# Substitutions in a minibinder against an acyl-CoA dehydrogenase/oxidase domain protein

The target is Acyl-CoA dehydrogenase/oxidase C-terminal domain-containing protein.

Target sequence: MGQRASDTRSVNFEDVRVPVENLVGGVEGNGWFNAMIAFDLSRPNVAAHATGISRAAFEYALQYADERETFGKKLHQHQAIQFMLADMKTKIEASRALTWKSAWEADNGVRNTESAAHAKRFAADMAMEVTTDAVQVFGGYGYSEEYPVARLMRAAKVMQIYEGSSQVQRMIIGREMTRNL

Starting binder: MRRTVLAFDYAGYLVAKGNDPETIERRLRALLDDEDDDDDFFDDDDDDDEIIRIAVRPVFAFQ

In silico complex, binder last:
């Protein structure tokens, strides 16, 4: 009834969208993100992108842990660092599996709404965790100019917001898991 | 969609590694152009060019 007014629709368009500069920290490079938004990229593709960022961060951390020595061993030979790296790797593998499953379902005409939300939510949250832990590997044991901390964390943060926040994904998952109840 | 997730995964990896946009586009195009030997994984139609454009286009716009 009265909610059909153009005022209401205009508010919905603008109120739901986050300004691009906020999503990427207001730096140059917003064009890639704008193109992703303009093309309405699917959740499995966003999940894949976040997984790729995480793989790069993990490789930087592993490489540093193999180059840096403390107390007579390489960093990755210290159990605390080894376990942190192992957790990153496990999360990356889980993210790839969720992403691939959802993509396979789409290719085969299987409803993938829930699996896509699982993949996007997990990959985006995992990317922040992995990039944060990668920074901790560097910052806890030394600085390296080869590891652009700000770039890694900004890229991961964009993935948490893009295509709906992790809270939006939880809402989608909840709806899908109760569809037939 | 399996083709697009592979392209987006690789694009995210290359972006995070700090590659320039021209390098990223070249590598993504090479990934899909090798389909002659790997037909089992990719279809050989115009949709592949669109997938590359979508995955690569955003990287260019960041520069």
């Amino acid at each position: 009834m009265g909610q059909r007014a153009s005022d209401t629709r205009s508010v919905n368009f603008e109120d739901v969208r986050v300004p691009v500069e906020n999503l990427v920290g207001g730096v140059e490079g917003n064009g890639w993100f704008n193109a992703m938004i303009a093309f309405d990229l699917s959740r499995p593709n966003v999940a894949a992108h976040a997984t790729g960022i995480s793989r790069a961060a993990f490789e930087y951390a592993l490489q540093y842990a193999d180059e840096r020595e403390t107390f007579g061993k390489k960093l990755h030979q210290h159990q605390a660092i080894q376990f942190m790296l192992a957790d990153m790797k496990t999360k990356i593998e889980a993210s790839r599996a969720l992403t691939w499953k959802s993509a396979w379902e789409a290719d085969n005409g299987v409803r993938n709404t829930e699996s896509a939300a699982h993949a996007k939510r997990f990959a985006a949250d995992m990317a922040m965790e992995v990039t944060t832990d990668a920074v901790q590997v560097f910052g806890g044991y030394g600085y390296s100019e080869e590891y652009p901390v700000a770039r890694l964390m900004r890229a991961a943060k964009v993935m948490q917001i893009y295509e709906g926040s992790s809270q939006v994904q939880r809402m989608i998952i909840g709806r899908e898991m109760t569809r037939n109840l | 969609m399996r083709r697009t997730v592979l392209a987006f995964d690789y694009a995210g990896y290359l972006v995070a590694k700090g590659n320039d946009p021209e390098t990223i586009e070249r590598r993504l195009r090479a990934l899909l152009d090798d389909e002659d030997d790997d037909d089992d994984f990719f279809d050989d139609d115009d949709d592949d060019d669109e997938i590359i454009r979508i995955a690569v286009r955003p990287v260019f716009a960041f520069q």

Every structure and binding outcome here is a prediction from a computed model of the interface, not a measurement.

## The binder's first and third helices

Q: What does Y10R, in the binder's first helix, do to the starting design?

A: It is predicted to weaken binding greatly. Binder Tyr10 only grazes target Arg55, yet with arginine in its place the binder cannot be reliably positioned. Repulsion between the arginines is possible, as is a role for tyrosine in the binder's fold, but so slight a contact settles neither. The starting design remains the current lead.

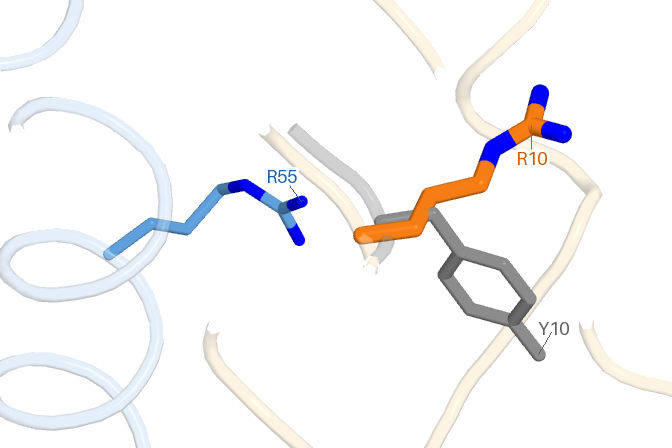
Y10R beside target Arg55, with the old side chain in gray, the new one in orange and the target in blue. In every panel, a dashed line is a polar contact in that particular model; only those that persist from model to model count as bonds in the text.

Q: What about I54Y, in the third helix?

A: Predicted binding is about the same, and the substitution is dropped. Binder Ile54 rests against target Phe39 and Leu41, whereas tyrosine finds no lasting partner. The binder also shifts, and its Arg2 loses packing against target Ala103, Trp104 and Asp107. The contacts do not explain why these losses cost so little.

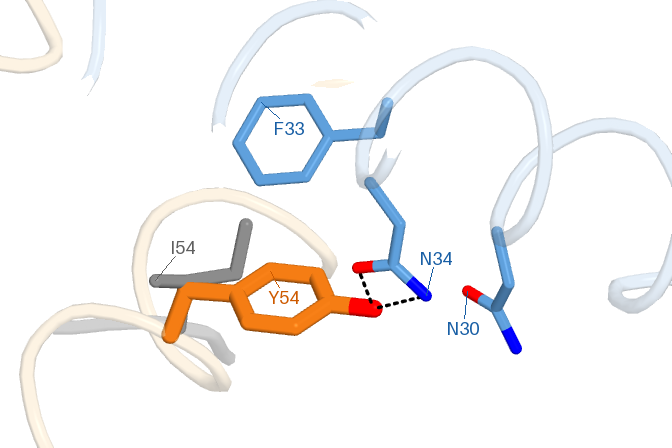
I54Y with target Asn30, Phe33 and Asn34, the old binder overlaid on the new pose.

Q: How do Y10E and K17R, both in the first helix, fare together?

A: The modelled interaction gets much weaker, so neither is kept. Binder Lys17 had touched target Ala56 and Tyr60 and formed a salt bridge with Glu59, but the variant has no dependable placement to compare. Suspicion falls on losing binder Tyr10, since replacements of either charge now accompany the same result.

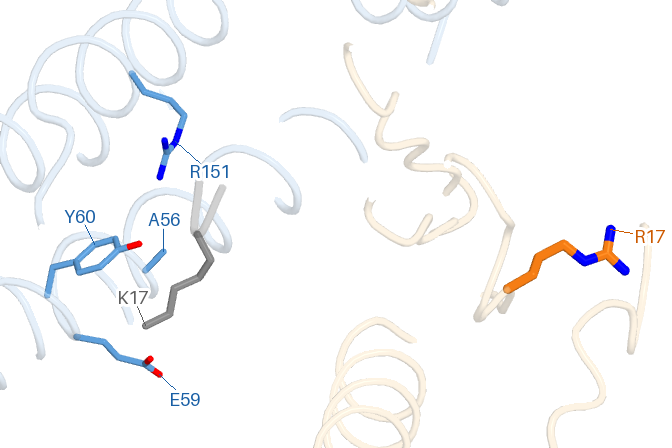
K17R overlaid on the earlier design's pose, with target Ala56, Glu59, Tyr60 and Arg151.

## Along the first helix and toward the binder's tail

Q: What follows from D9E and A16S in the first helix?

A: The pair is predicted to strengthen binding and becomes the current lead. Binder Asp9 touched target Ala48 and paired with Arg55. Glutamate, one carbon longer, keeps both, reaches Thr51 and adds a salt bridge to Arg96. Binder Ser16 retains the backbone hydrogen bond to target Arg151 while trading Ile53 for Leu152. The added salt bridge is a plausible cause, though neither substitution is tested alone.

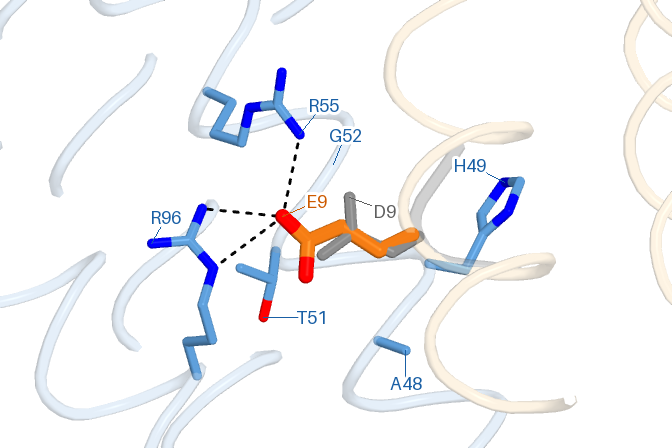
D9E among target Ala48, Thr51, Arg55 and Arg96.

Q: Does the charge reversal R53E in the third helix matter?

A: It is predicted to impair binding and is set aside. Neither side chain holds a steady contact with the target, but the binder shifts: its Val5 gains a backbone hydrogen bond to target Asn45, and its Phe62 leaves target Val158. The effect seems indirect, perhaps arising from extra negative charge in an already acidic binder.

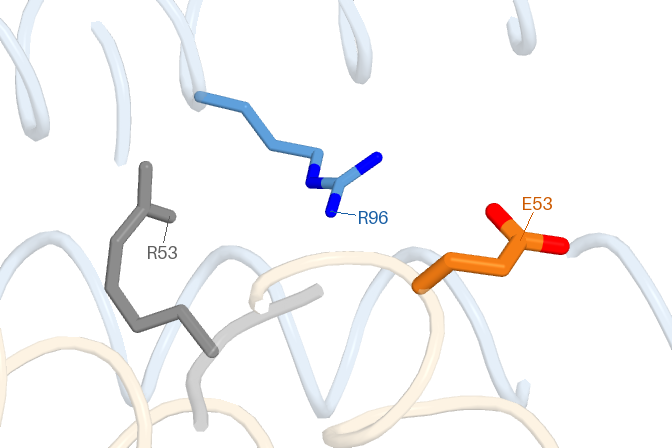
R53E with target Arg96, the old binder overlaid on the new pose.

Q: What happens when E9Y in the first helix comes with A61L in the third?

A: Modelled binding hardly changes, and the current lead stays. Binder Tyr9 replaces the salt bridges to target Arg55 and Arg96 with hydrogen bonds. Binder Leu61 meets target Phe13 and Val16, where alanine had no stable contact, while binder Val5 loses target Trp100. A long polar side chain may suffice at position 9, unless leucine is masking a loss.

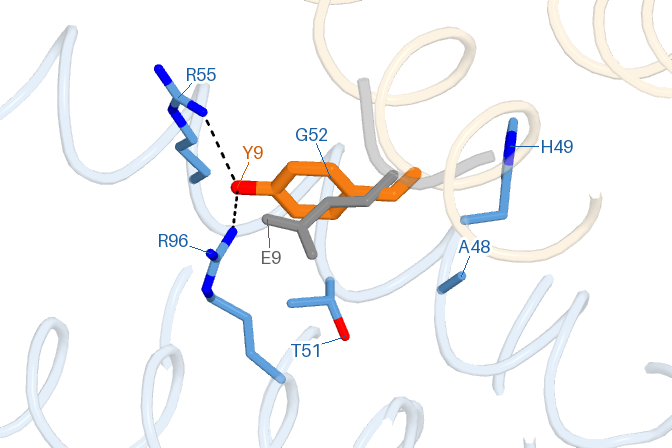
E9Y among target Ala48, Thr51, Gly52, Arg55 and Arg96.

Q: And S16F in the first helix, with P58E in the third?

A: The variant is about level by the score and is not adopted. Binder Phe16 keeps serine's contacts with target Arg151 and Leu152 and spreads over Ile53, Ala56, Ala57, Tyr60 and Ala155. Binder Glu58 gives up proline's contact with target Trp32 and only brushes His49 and Tyr162. A gain at one site may offset a loss at the other.

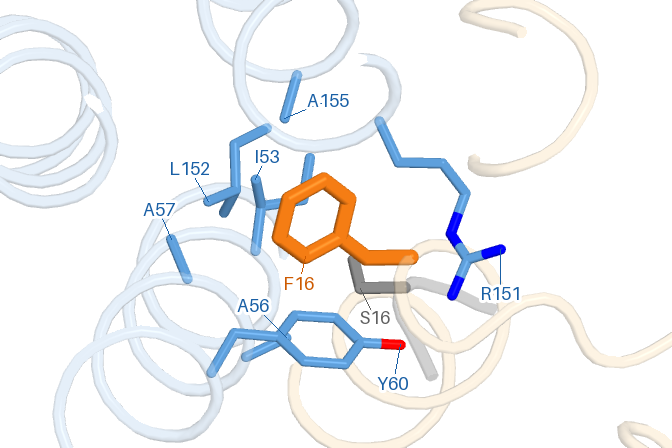
S16F with target Ile53, Ala56, Tyr60, Arg151 and Leu152.

## The two ends of the binder

Q: What do R2E and F62W, at opposite ends of the chain, do?

A: They leave predicted binding essentially unchanged, and neither is retained. Binder Arg2 formed a salt bridge with target Asp107; glutamate puts a like charge there but keeps the backbone hydrogen bond. Binder Phe62 lay against target Val158 and Met159, whereas tryptophan meets Ile53, Arg151, Leu152 and Ala155. Either the bridge matters little or the larger ring compensates.

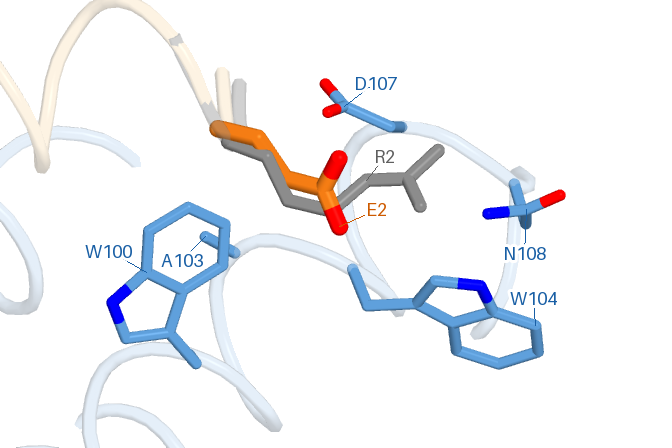
R2E with target Trp100, Ala103, Trp104 and Asp107.

Q: What if R2E comes with V59I in the third helix instead?

A: The modelled interaction is again about as strong, so the current lead stands. Binder Glu2 still lies against target Trp100 and Trp104, while binder Ile59 loses valine's contact with target His49. Binder Leu6 also loses target Trp100, and binder Ser16 its hydrogen bond to target Arg151. With no obvious compensation, the salt bridge to Asp107 looks dispensable.

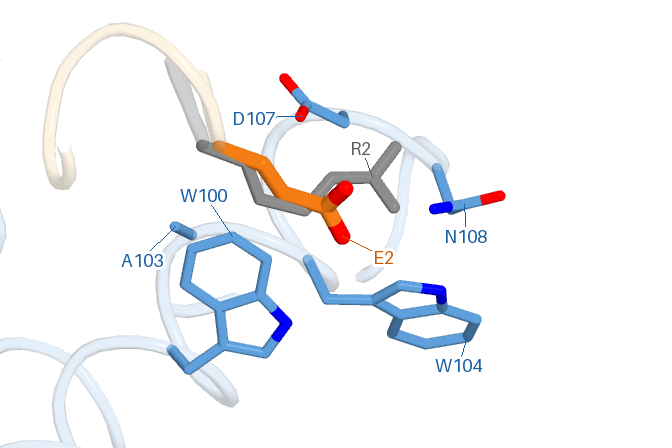
R2E beside target Trp100, Trp104, Asp107 and Asn108.

Q: How does P58F, in the third helix, fare?

A: This variant is predicted to bind more tightly and becomes the current lead. Binder Pro58 touched target Trp32; phenylalanine instead settles against His49 and Tyr162. Packing among aromatic rings is a likely benefit, and removing proline may also steady the helix. Glutamate removed it too, without a net gain alongside S16F, which suggests the ring itself matters.

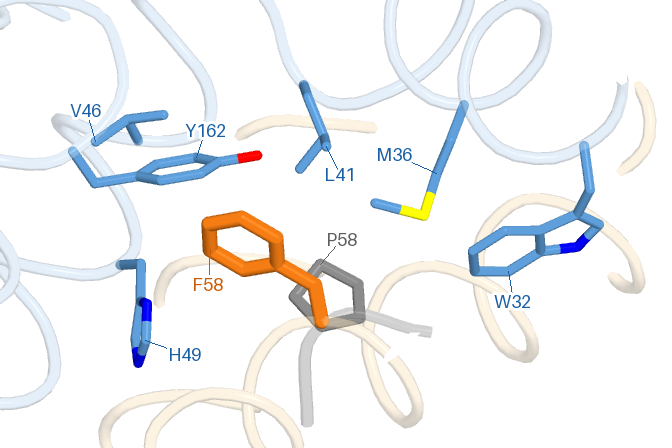
P58F with target Trp32, Met36, His49 and Tyr162.

Q: What is the effect of R2M at the start of the first helix?

A: Predicted binding holds about steady, and arginine stays. Binder Met2 preserves the packing against target Trp100, Ala103 and Trp104 and the backbone hydrogen bond to Asp107. The salt bridge disappears, as does binder Val5's contact with target Trp100. This single substitution is the clearest sign that position 2 needs no positive charge.

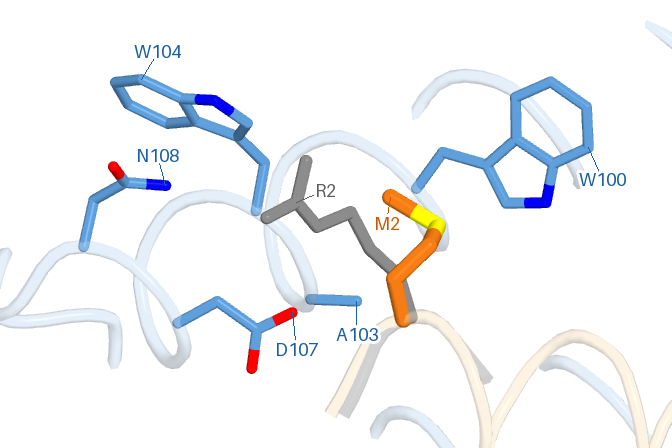
R2M with target Trp100, Ala103, Trp104 and Asp107.

## The first helix's contact face and third-helix sites

Q: What comes of K17R in the first helix with I52V in the third?

A: The modelled interaction is much the same, and neither is carried forward. Binder Arg17 reproduces lysine's packing against target Ala56 and Tyr60 and its salt bridge to Glu59. Binder position 52 has no lasting target contact either way. This tolerance further implicates Y10E in the third step.

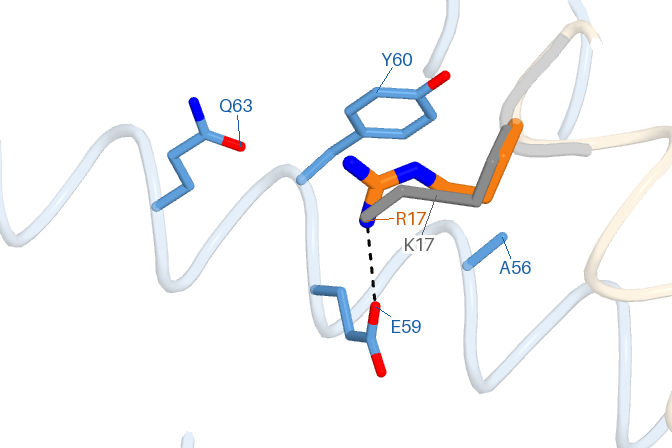
K17R with target Ala56, Glu59, Tyr60 and Gln63.

Q: How does the first helix respond to E9V and K17L?

A: The variant is inferior by the score and is discarded. Binder Val9 keeps only target Ala48, losing Thr51 and the bridges to Arg55 and Arg96. Binder Leu17 keeps only target Tyr60, losing Ala56 and the bridge to Glu59. Binder Val5 also loses target Ala48 and Trp100. These shorter, nonpolar side chains probably suit the charged surface poorly, though their effects cannot be separated.

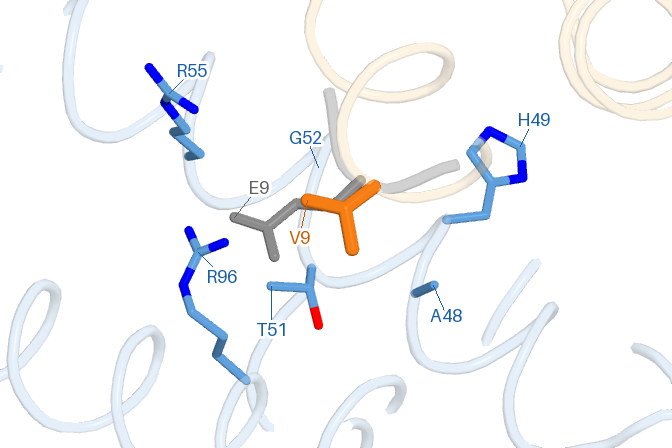
E9V among target Ala48, Thr51, Arg55 and Arg96.

Q: What does F8T, in the same helix, change?

A: It makes little difference to predicted binding and is not kept. Binder Phe8 leaned on target Asn45; threonine hydrogen-bonds to it and also touches Ala48 and His49. Meanwhile binder Val5 and Leu6 lose target Trp100, and binder Phe58 trades target Tyr162 for Asn45. The gains and losses may cancel.

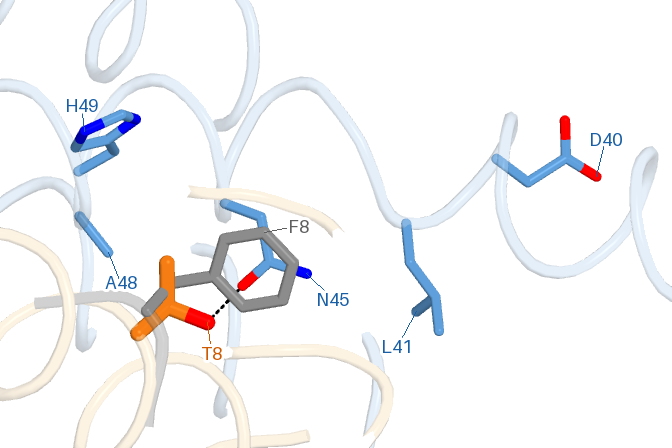
F8T with target Asn45, Ala48 and His49.

Q: What about K17R in the first helix paired with I54R in the third?

A: The score rates it about equal to the current lead, which stays. Binder Arg17 again preserves lysine's contacts. Binder Ile54 only skimmed target Met36, whereas arginine forms a salt bridge with Asp40, and binder Phe58 loses target Tyr162. An added salt bridge thus does not guarantee a predicted gain.

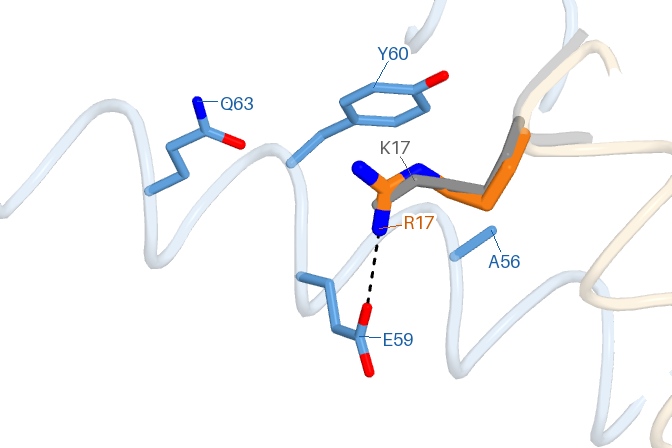
K17R beside target Ala56, Glu59, Tyr60 and Gln63.

## The whole interface

The best design carries D9E, A16S and P58F. Its interface is modelled with confidence, and it is predicted to bind far more tightly than the start.

Final binder: MRRTVLAFEYAGYLVSKGNDPETIERRLRALLDDEDDDDDFFDDDDDDDEIIRIAVRFVFAFQ

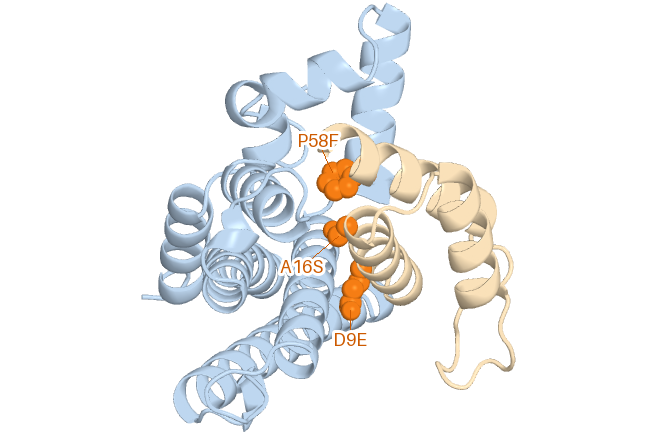
The final complex, with the target in pale blue, the binder in pale orange and side chains that differ from the start as orange spheres.

The predictions favor a first helix that matches the target's charges: a long acidic or hydrogen-bonding side chain at binder position 9 for target Arg55 and Arg96, and lysine or arginine at 17 for target Glu59. Binder Ser16 accompanies the gain at 9, though its site also has room for a ring. Binder Met1, Val5 and Leu6 supply nonpolar packing around target Trp100 and Ala103, and binder Tyr13 hydrogen-bonds to target Glu59, but none is varied. In the third helix, the predictions favor phenylalanine at 58, which joins binder Val59 and Phe62 around target His49.

Binder positions 2, 8 and 54 tolerate the replacements tried. The models disfavor a charge in place of binder Tyr10, glutamate in place of binder Arg53, and shorter nonpolar side chains at 9 and 17 together. Tyr10 and Arg53 show that a binder residue can matter to predicted binding while making little or no contact with the target.